How can a small protein grip a greasy patch that is surrounded by negative charge? That is the problem posed by this site on TsaE, a tRNA threonylcarbamoyladenosine biosynthesis protein from Bacteroidota. The structures and binding changes described here are computational predictions, not laboratory observations.

Target: MDYSIEYDLDDIGELASTLVQKADSKVLLFYGEMGVGKTTLIKSMVKSMGGHVSATSPTFSLVNEYPVKDDLVYHFDFYRINDPLEALDIGFEDYLGSGHWIFIEWPDIIEVLLPDEVVKIFLNQGKNRSRALDLELVNSN

Starting design, a 68-residue minibinder: MPISPEEARRIMRAAVAAFDADGGEEAFSEVKATFRFLHRRFKGNPEVRRWLLDRLEGAKRRLKRRRR

In silico complex, binder last:
């Protein structure tokens, strides 16, 4: 892991800004169990990028689009799909080639479709209601 | 020119065979590019798209084993 931190939800804004600055790919994969805070972190990251987010996770629609300063974020949630063809049918590869930010929750089923250069974010429960985050950048040192 | 299902399968098999012979990440990247090119031409044919995807997934599994 290239970067590890425990954080409280009160500190999420500073963390979100740091993650955006550290990311060396615009394709970010968010791992973690249901309820660990993946969507909350994504919303904070969009806000740090100058965007506005009022929607919940796009579980039912698979993808939401968030305008940010001079860019876009495509937020995917693949929790409910069982087949990579479902992602292909909504044009997932076109989103990957767009040059915009791609934030993906529950990426396991579509990993075969992903480029090699991705940032991985692993969220776990920390101590005393905190969260633990591990960041895996494309270029590890 | 339209590509027939049989032609698509032949093209994909050739890409996978080249990957199996070389085993490198660059060769796998060519399998992915070939998949991307072919599956889009068969959006109305889930059987062909499924077959192509199965080949891609198999190649990915073999790539992962070689990285060990």
């Amino acid at each position: 892991m290239d970067y590890s931190i425990e954080y409280d939800l009160d500190d999420i804004g500073e963390l979100a800004s740091t993650l955006v600055q550290k990311a060396d790919s615009k394709v970010l994969l968010f791992y973690g169990e249901m309820g660990v805070g993946k969507t909350t972190l994504i919303k904070s990251m969009v806000k740090s990028m100058g965007g506005h987010v009022s929607a919940t996770s796009p579980t039912f629609s698979l993808v939401n689009e968030y305008p940010v300063k001079d860019d876009l974020v495509y937020h995917f949630d693949f929790y409910r799909i069982n087949d990579p063809l479902e992602a292909l049918d909504i044009g997932f590869e076109d989103y990957l080639g767009s040059g915009h930010w791609i934030f993906i929750e529950w990426p396991d089923i579509i990993e075969v479709l992903l480029p090699d250069e991705v940032v991985k974010i692993f969220l776990n429960q920390g101590k005393n209601r905190s969260r633990a985050l591990d960041l895996e950048l494309v270029n590890s040192n | 020119m339209p590509i027939s299902p049989e032609e698509a399968r032949r093209i994909m098999r050739a890409a996978v065979a080249a990957f199996d012979a070389d085993g490198g990440e660059e060769a796998f990247s060519e399998v992915k590019a070939t998949f991307r090119f072919l599956h889009r031409r068969f959006k109305g044919n889930p059987e062909v798209r499924r077959w192509l995807l199965d080949r891609l997934e198999g190649a990915k599994r073999r790539l992962k084993r070689r990285r060990r």

The target's P84, L85, L88, V112 and L113 offer nonpolar surface, among the acidic D83, D89, E93, D94, E111 and D116. The binder faces them with its second and third helices. Every swap is made in the binder, on the best design so far.

## Trial 1: F35I and K60I

Do F35I and K60I bring stronger predicted binding than the starting design? No, it weakens. F35, on helix 2, rests against the target's L88, and K60, on helix 3, against V112. The isoleucines keep both positions able to make nonpolar contact, yet the variant cannot be placed reliably on the target. Either swap could be responsible.

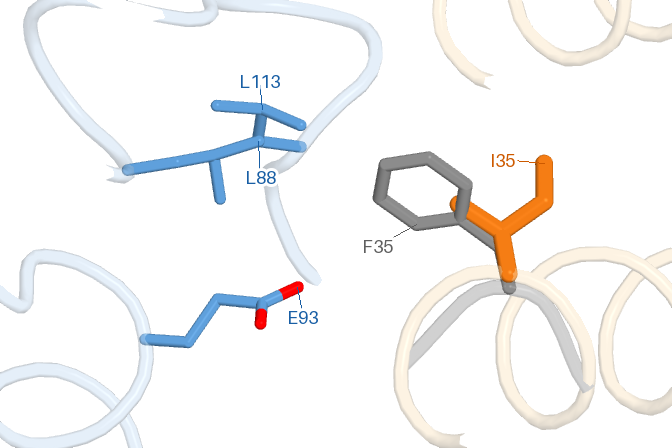
F35I near target L88, E93 and L113, overlaid on the earlier pose, with the old side chain gray, the new one orange and target residues blue. Only one of the repeated predictions is pictured each time, with dashes for its possible hydrogen bonds; the text goes by what most predictions agree on, which may be fewer bonds.

## Trial 2: F35Y

Is F35Y predicted to give a better, worse or equivalent binder? A far worse one, with no dependable binding position. Tyrosine adds only a hydroxyl to the ring beside the target's L88, which suggests little tolerance for extra length or polarity here.

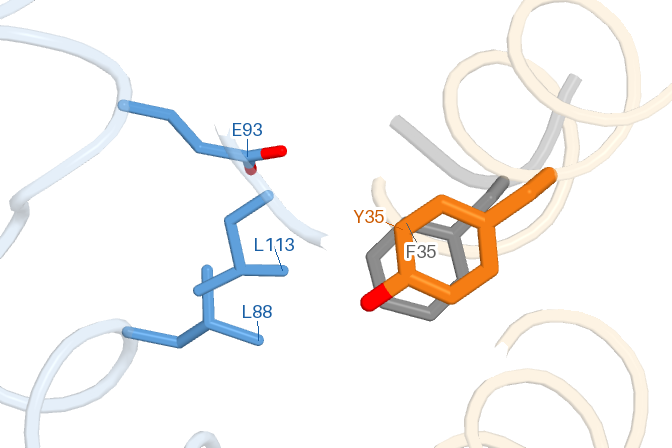
F35Y with target L88, E93 and L113.

## Trial 3: F35V and L53I

Does the modelled binder bind better with F35V and L53I? No, worse. The binder's F35 meets the target's L88, while L53, on helix 3, covers P84 and L85. Valine and isoleucine branch close to the backbone and may fit these surfaces poorly, but the complex is too uncertain to tell.

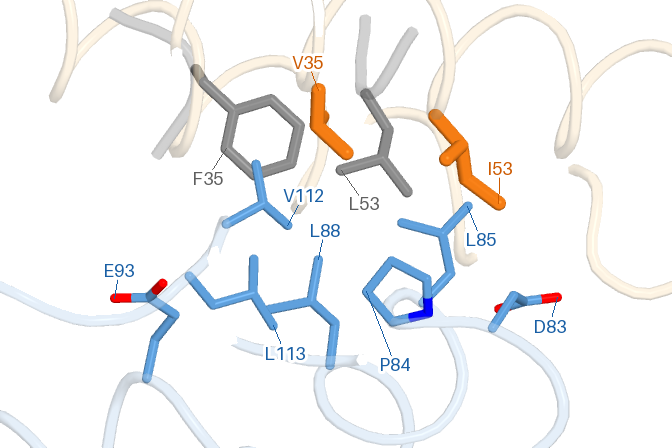
L53I and F35V with target P84, L85 and L88.

## Trial 4: H39M

Does H39M strengthen predicted binding? No, binding weakens, and the placement becomes unreliable. H39, on helix 2, touches the target's L88 and hydrogen-bonds to E93. Methionine could supply the nonpolar contact but not the hydrogen bond, a plausible cause.

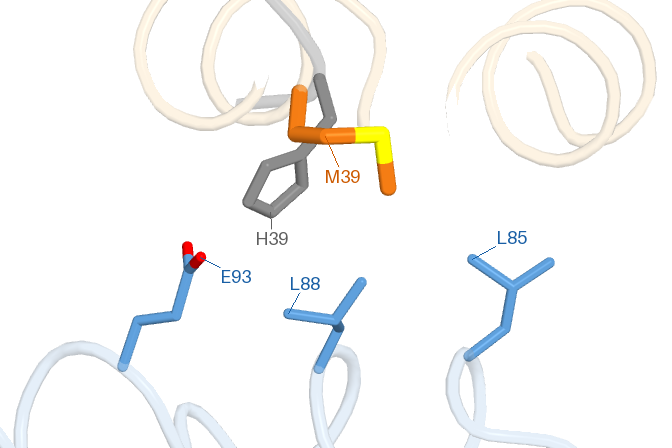
H39M overlaid on the earlier pose, with target L85, L88 and E93.

## Trial 5: K60R

Does K60R make the binder better, worse or equivalent? Roughly equivalent, by prediction. Arginine keeps lysine's contact with the target's V112 and adds a salt bridge to E111. Exposed charges are already well served by water, which may explain the lack of gain. K60 stays.

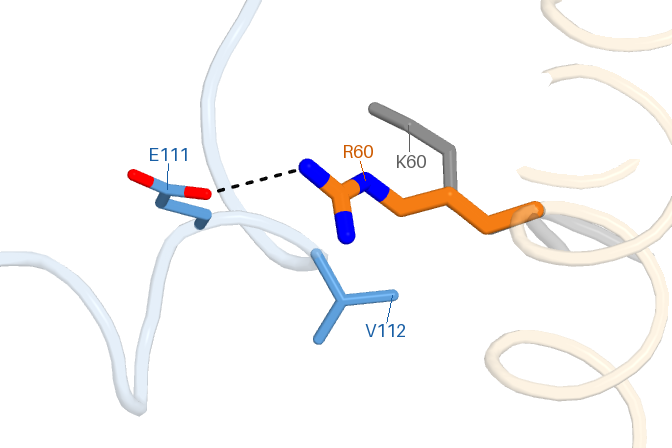
K60R with target E111 and V112.

## Trial 6: R36F

Is the binder expected to bind better with R36F? Yes, better. R36, on helix 2, only grazes the target's E93, whereas phenylalanine lies against L88, E93 and L113. The ring probably helps by shielding nonpolar surface from water. This becomes the best design so far.

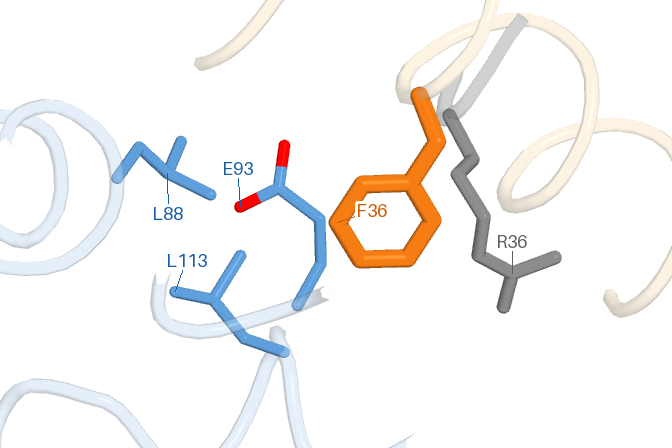
R36F with target L88, E93 and L113.

## Trial 7: R40H and K64Y

Do R40H and K64Y bring stronger computed binding? No, it weakens. R40, on helix 2, forms a salt bridge with the target's E93, and K64, on helix 3, brushes E111. Neither replacement keeps a lasting contact. Histidine is shorter and mostly uncharged, so the lost bridge is a likely cost, though the swaps are not separated.

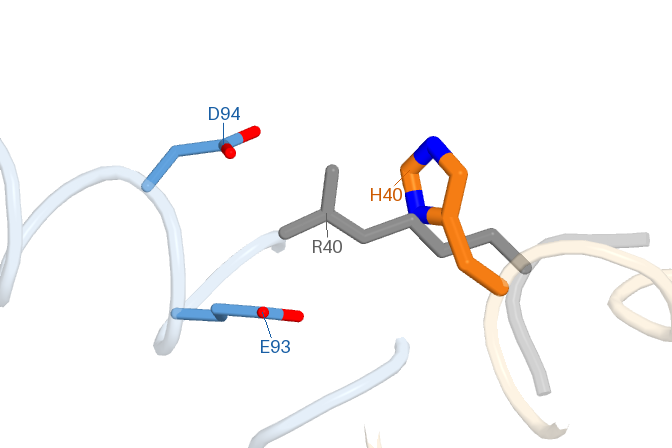
R40H with target E93 and D94.

## Trial 8: R49A, R50L and L56Q

Are R49A, R50L and L56Q together better, worse or equivalent? Far worse in the prediction, with no credible placement. On helix 3, R49 touches the target's L85 and pairs with D89, R50 pairs with D83, and L56 leans on V112. The swaps remove complementary charge and make a greasy contact polar, and any of them could matter.

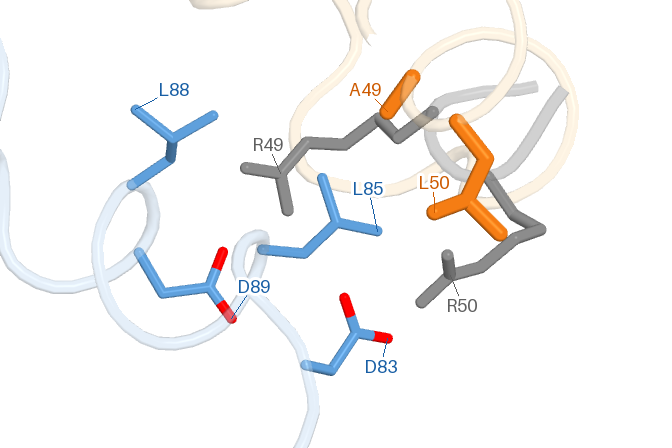
R49A and R50L with target D83, L85 and D89.

## Trial 9: K43R

Does the model bind better with K43R? No, about the same. K43, in the loop after helix 2, skims the target's L88, while arginine forms a salt bridge with E93. The binder's R50 gains contact with L85, but F36 loses L88, so the changes may cancel. The swap is not kept.

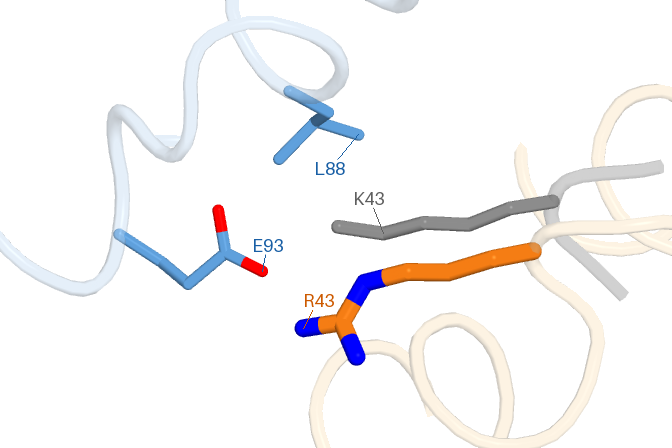
K43R with target L88 and E93.

## Trial 10: E25Q and K32R

Do E25Q and K32R, both on helix 2, strengthen predicted binding? Yes, they do. E25 puts negative charge near the target's D116, and neutral glutamine touches that residue without the repulsion. K32 hydrogen-bonds to the backbone of L114; arginine bonds to the backbones of both L113 and L114 and lies along them and P115. Either swap may supply the gain, and both are carried forward.

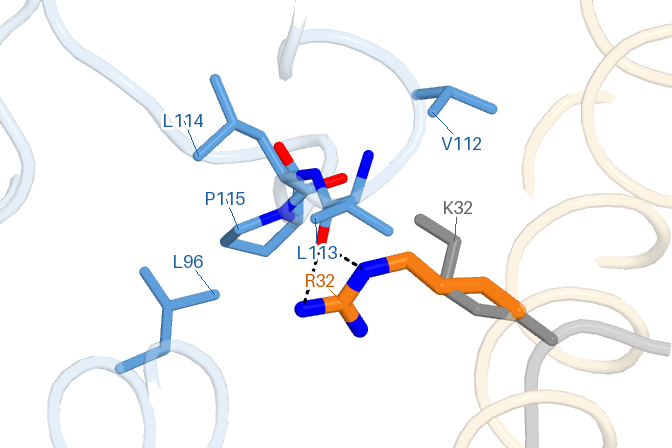
K32R with target L113, L114 and P115.

## Trial 11: R50K and L53K

Do R50K and L53K give a better, worse or equivalent binder? Far worse, the model predicts, and it finds no trustworthy arrangement. Lysine at 50 retains the charge that pairs with the target's D83. Lysine at 53 puts charge where leucine covers P84 and L85, making it the likelier, though unproven, cause.

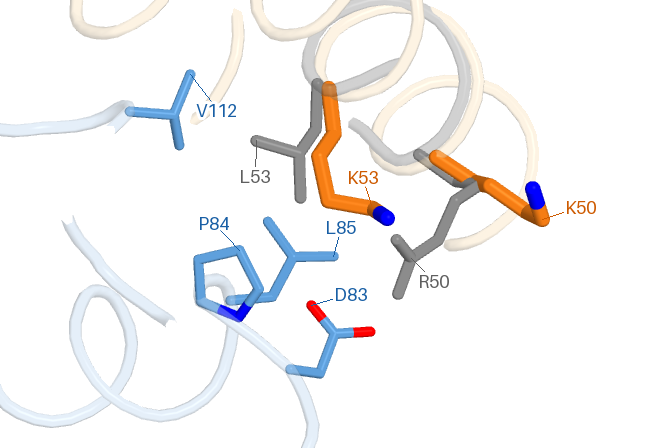
L53K and R50K with target D83, P84 and L85.

## Trial 12: R32V, K43F and K64N

Is binding expected to improve with R32V, K43F and K64N? No, it is far worse, and the complex is poorly defined. Valine cannot make R32's hydrogen bonds to the target's backbone. Asparagine cannot keep the salt bridge that K64 now forms with E111. K43 has no persistent contact to lose, though phenylalanine could disturb its loop.

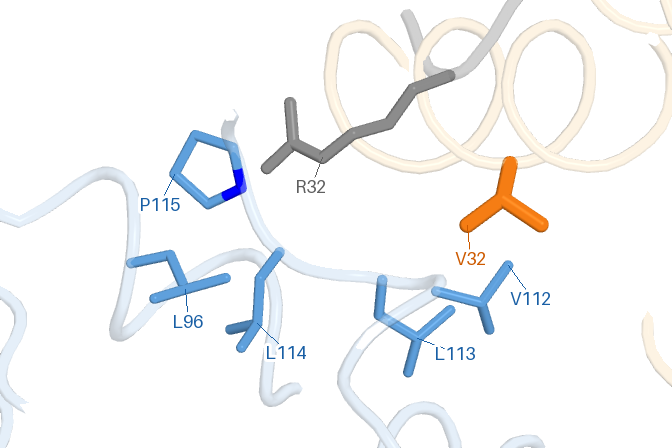
R32V with target L113, L114 and P115.

## Trial 13: F28W, R49H and L56N

Do F28W, R49H and L56N bring stronger modelled binding? No, it weakens greatly, leaving no reliable placement. F28, on helix 2, just reaches the target's V112, and tryptophan is bulkier. Histidine is a poor substitute in R49's bridge to D89, and asparagine makes L56's contact with V112 polar. Their individual costs are unknown.

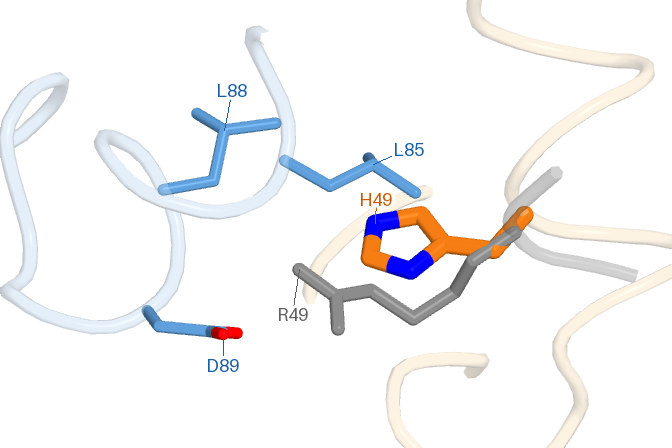
R49H with target L85, L88 and D89.

## Trial 14: H39M, E57L and K64R

Are H39M, E57L and K64R predicted to be better, worse or equivalent? Worse. M39 keeps contact with the target's L88 but lacks the hydrogen bond to E93, echoing trial 4. L57, on helix 3, touches V112 as glutamate does, and R64 loses the bridge to E111. Elsewhere, the binder's Q25 gains a hydrogen bond to D116 and F35 reaches L113, but F36 loses L88 and R40 fits less closely against E93.

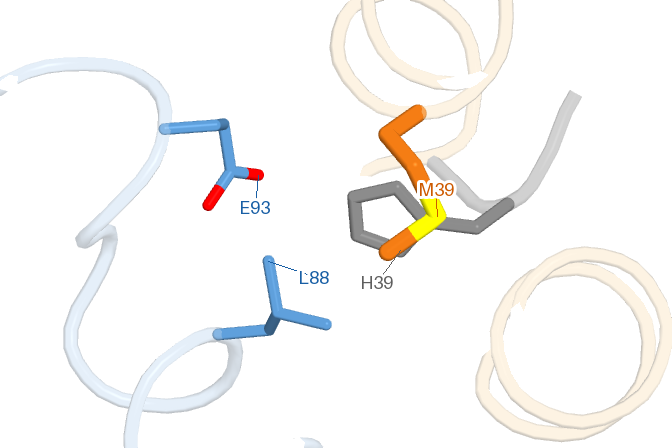
H39M with target L88 and E93.

## Trial 15: M1S, E26A and K43R

Does the binder bind better with M1S, E26A and K43R? Yes, better in the prediction, and all three are kept. R43 now hydrogen-bonds to the backbone of the target's L88 as well as bridging to E93. Positions 1, at the chain's start, and 26, on helix 2, make no regular target contact before or after, though E26A removes negative charge. Because K43R alone made little difference in trial 9, on an earlier design, it cannot simply take the credit.

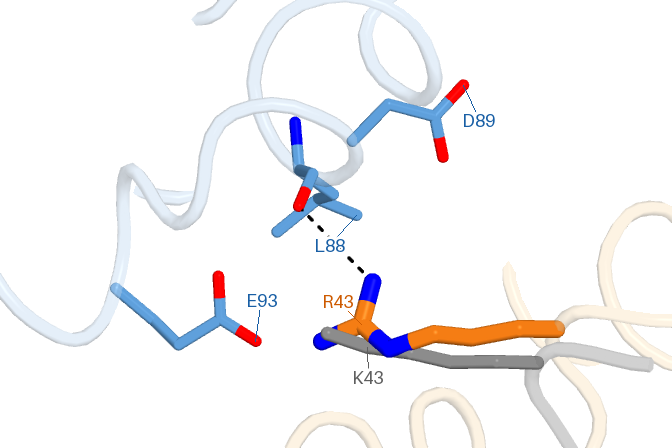
K43R with target L88, D89 and E93.

## Trial 16: L56F

Does L56F strengthen computed binding? No, it weakens sharply. Phenylalanine keeps leucine's contact with the target's V112 and adds L113, but the binder's R32 no longer nestles against L113 and L114. The larger ring may disturb that neighboring fit.

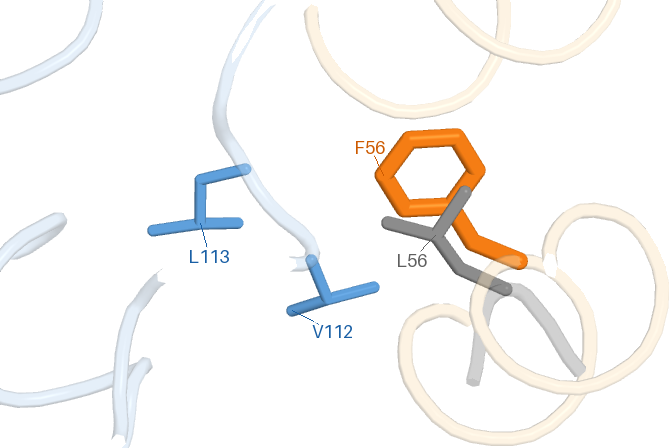
L56F with target V112 and L113.

## What this target wants

The best design overall comes from trial 15 and carries M1S, E25Q, E26A, K32R, R36F and K43R. It is predicted to bind far better than the start, with a confidently modelled interface.

Final design: SPISPEEARRIMRAAVAAFDADGGQAAFSEVRATFFFLHRRFRGNPEVRRWLLDRLEGAKRRLKRRRR

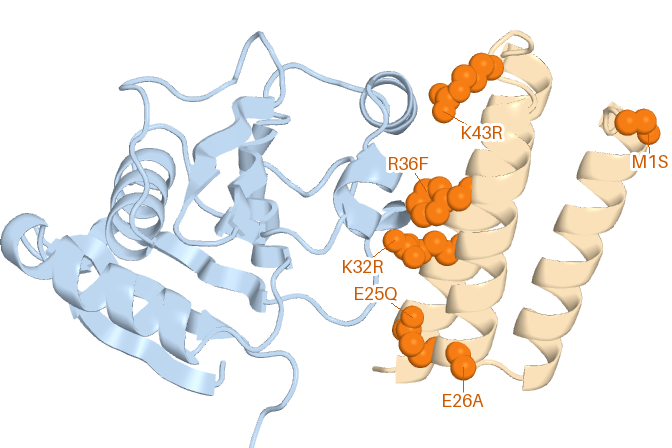
The final complex, with the target pale blue, the binder pale orange and side chains that differ from the start as orange spheres.

The predictions favor a closely fitted nonpolar center. The binder's F35 and F36 cover the target's L88, with F36 also reaching L113, while L53 covers P84 and L85 and L56 meets V112. Leucine seems to suit 56 in both size and character, since variants with larger or polar side chains there all fare much worse.

Around that center, they favor positive charges and hydrogen-bond donors: H39, R40 and R43 at the target's E93, R49 at D89, R50 at D83, K64 at E111, R67 at D116, and R32 along the backbone of L113 and L114. Neutral Q25 sits beside D116. Many of these preferences rest on combined swaps or on contacts alone.

The predictions argue against replacing F35 or H39, putting polar groups on the nonpolar contacts, or stripping away charge partners. An added contact is not enough by itself, especially if a neighbor loses its fit.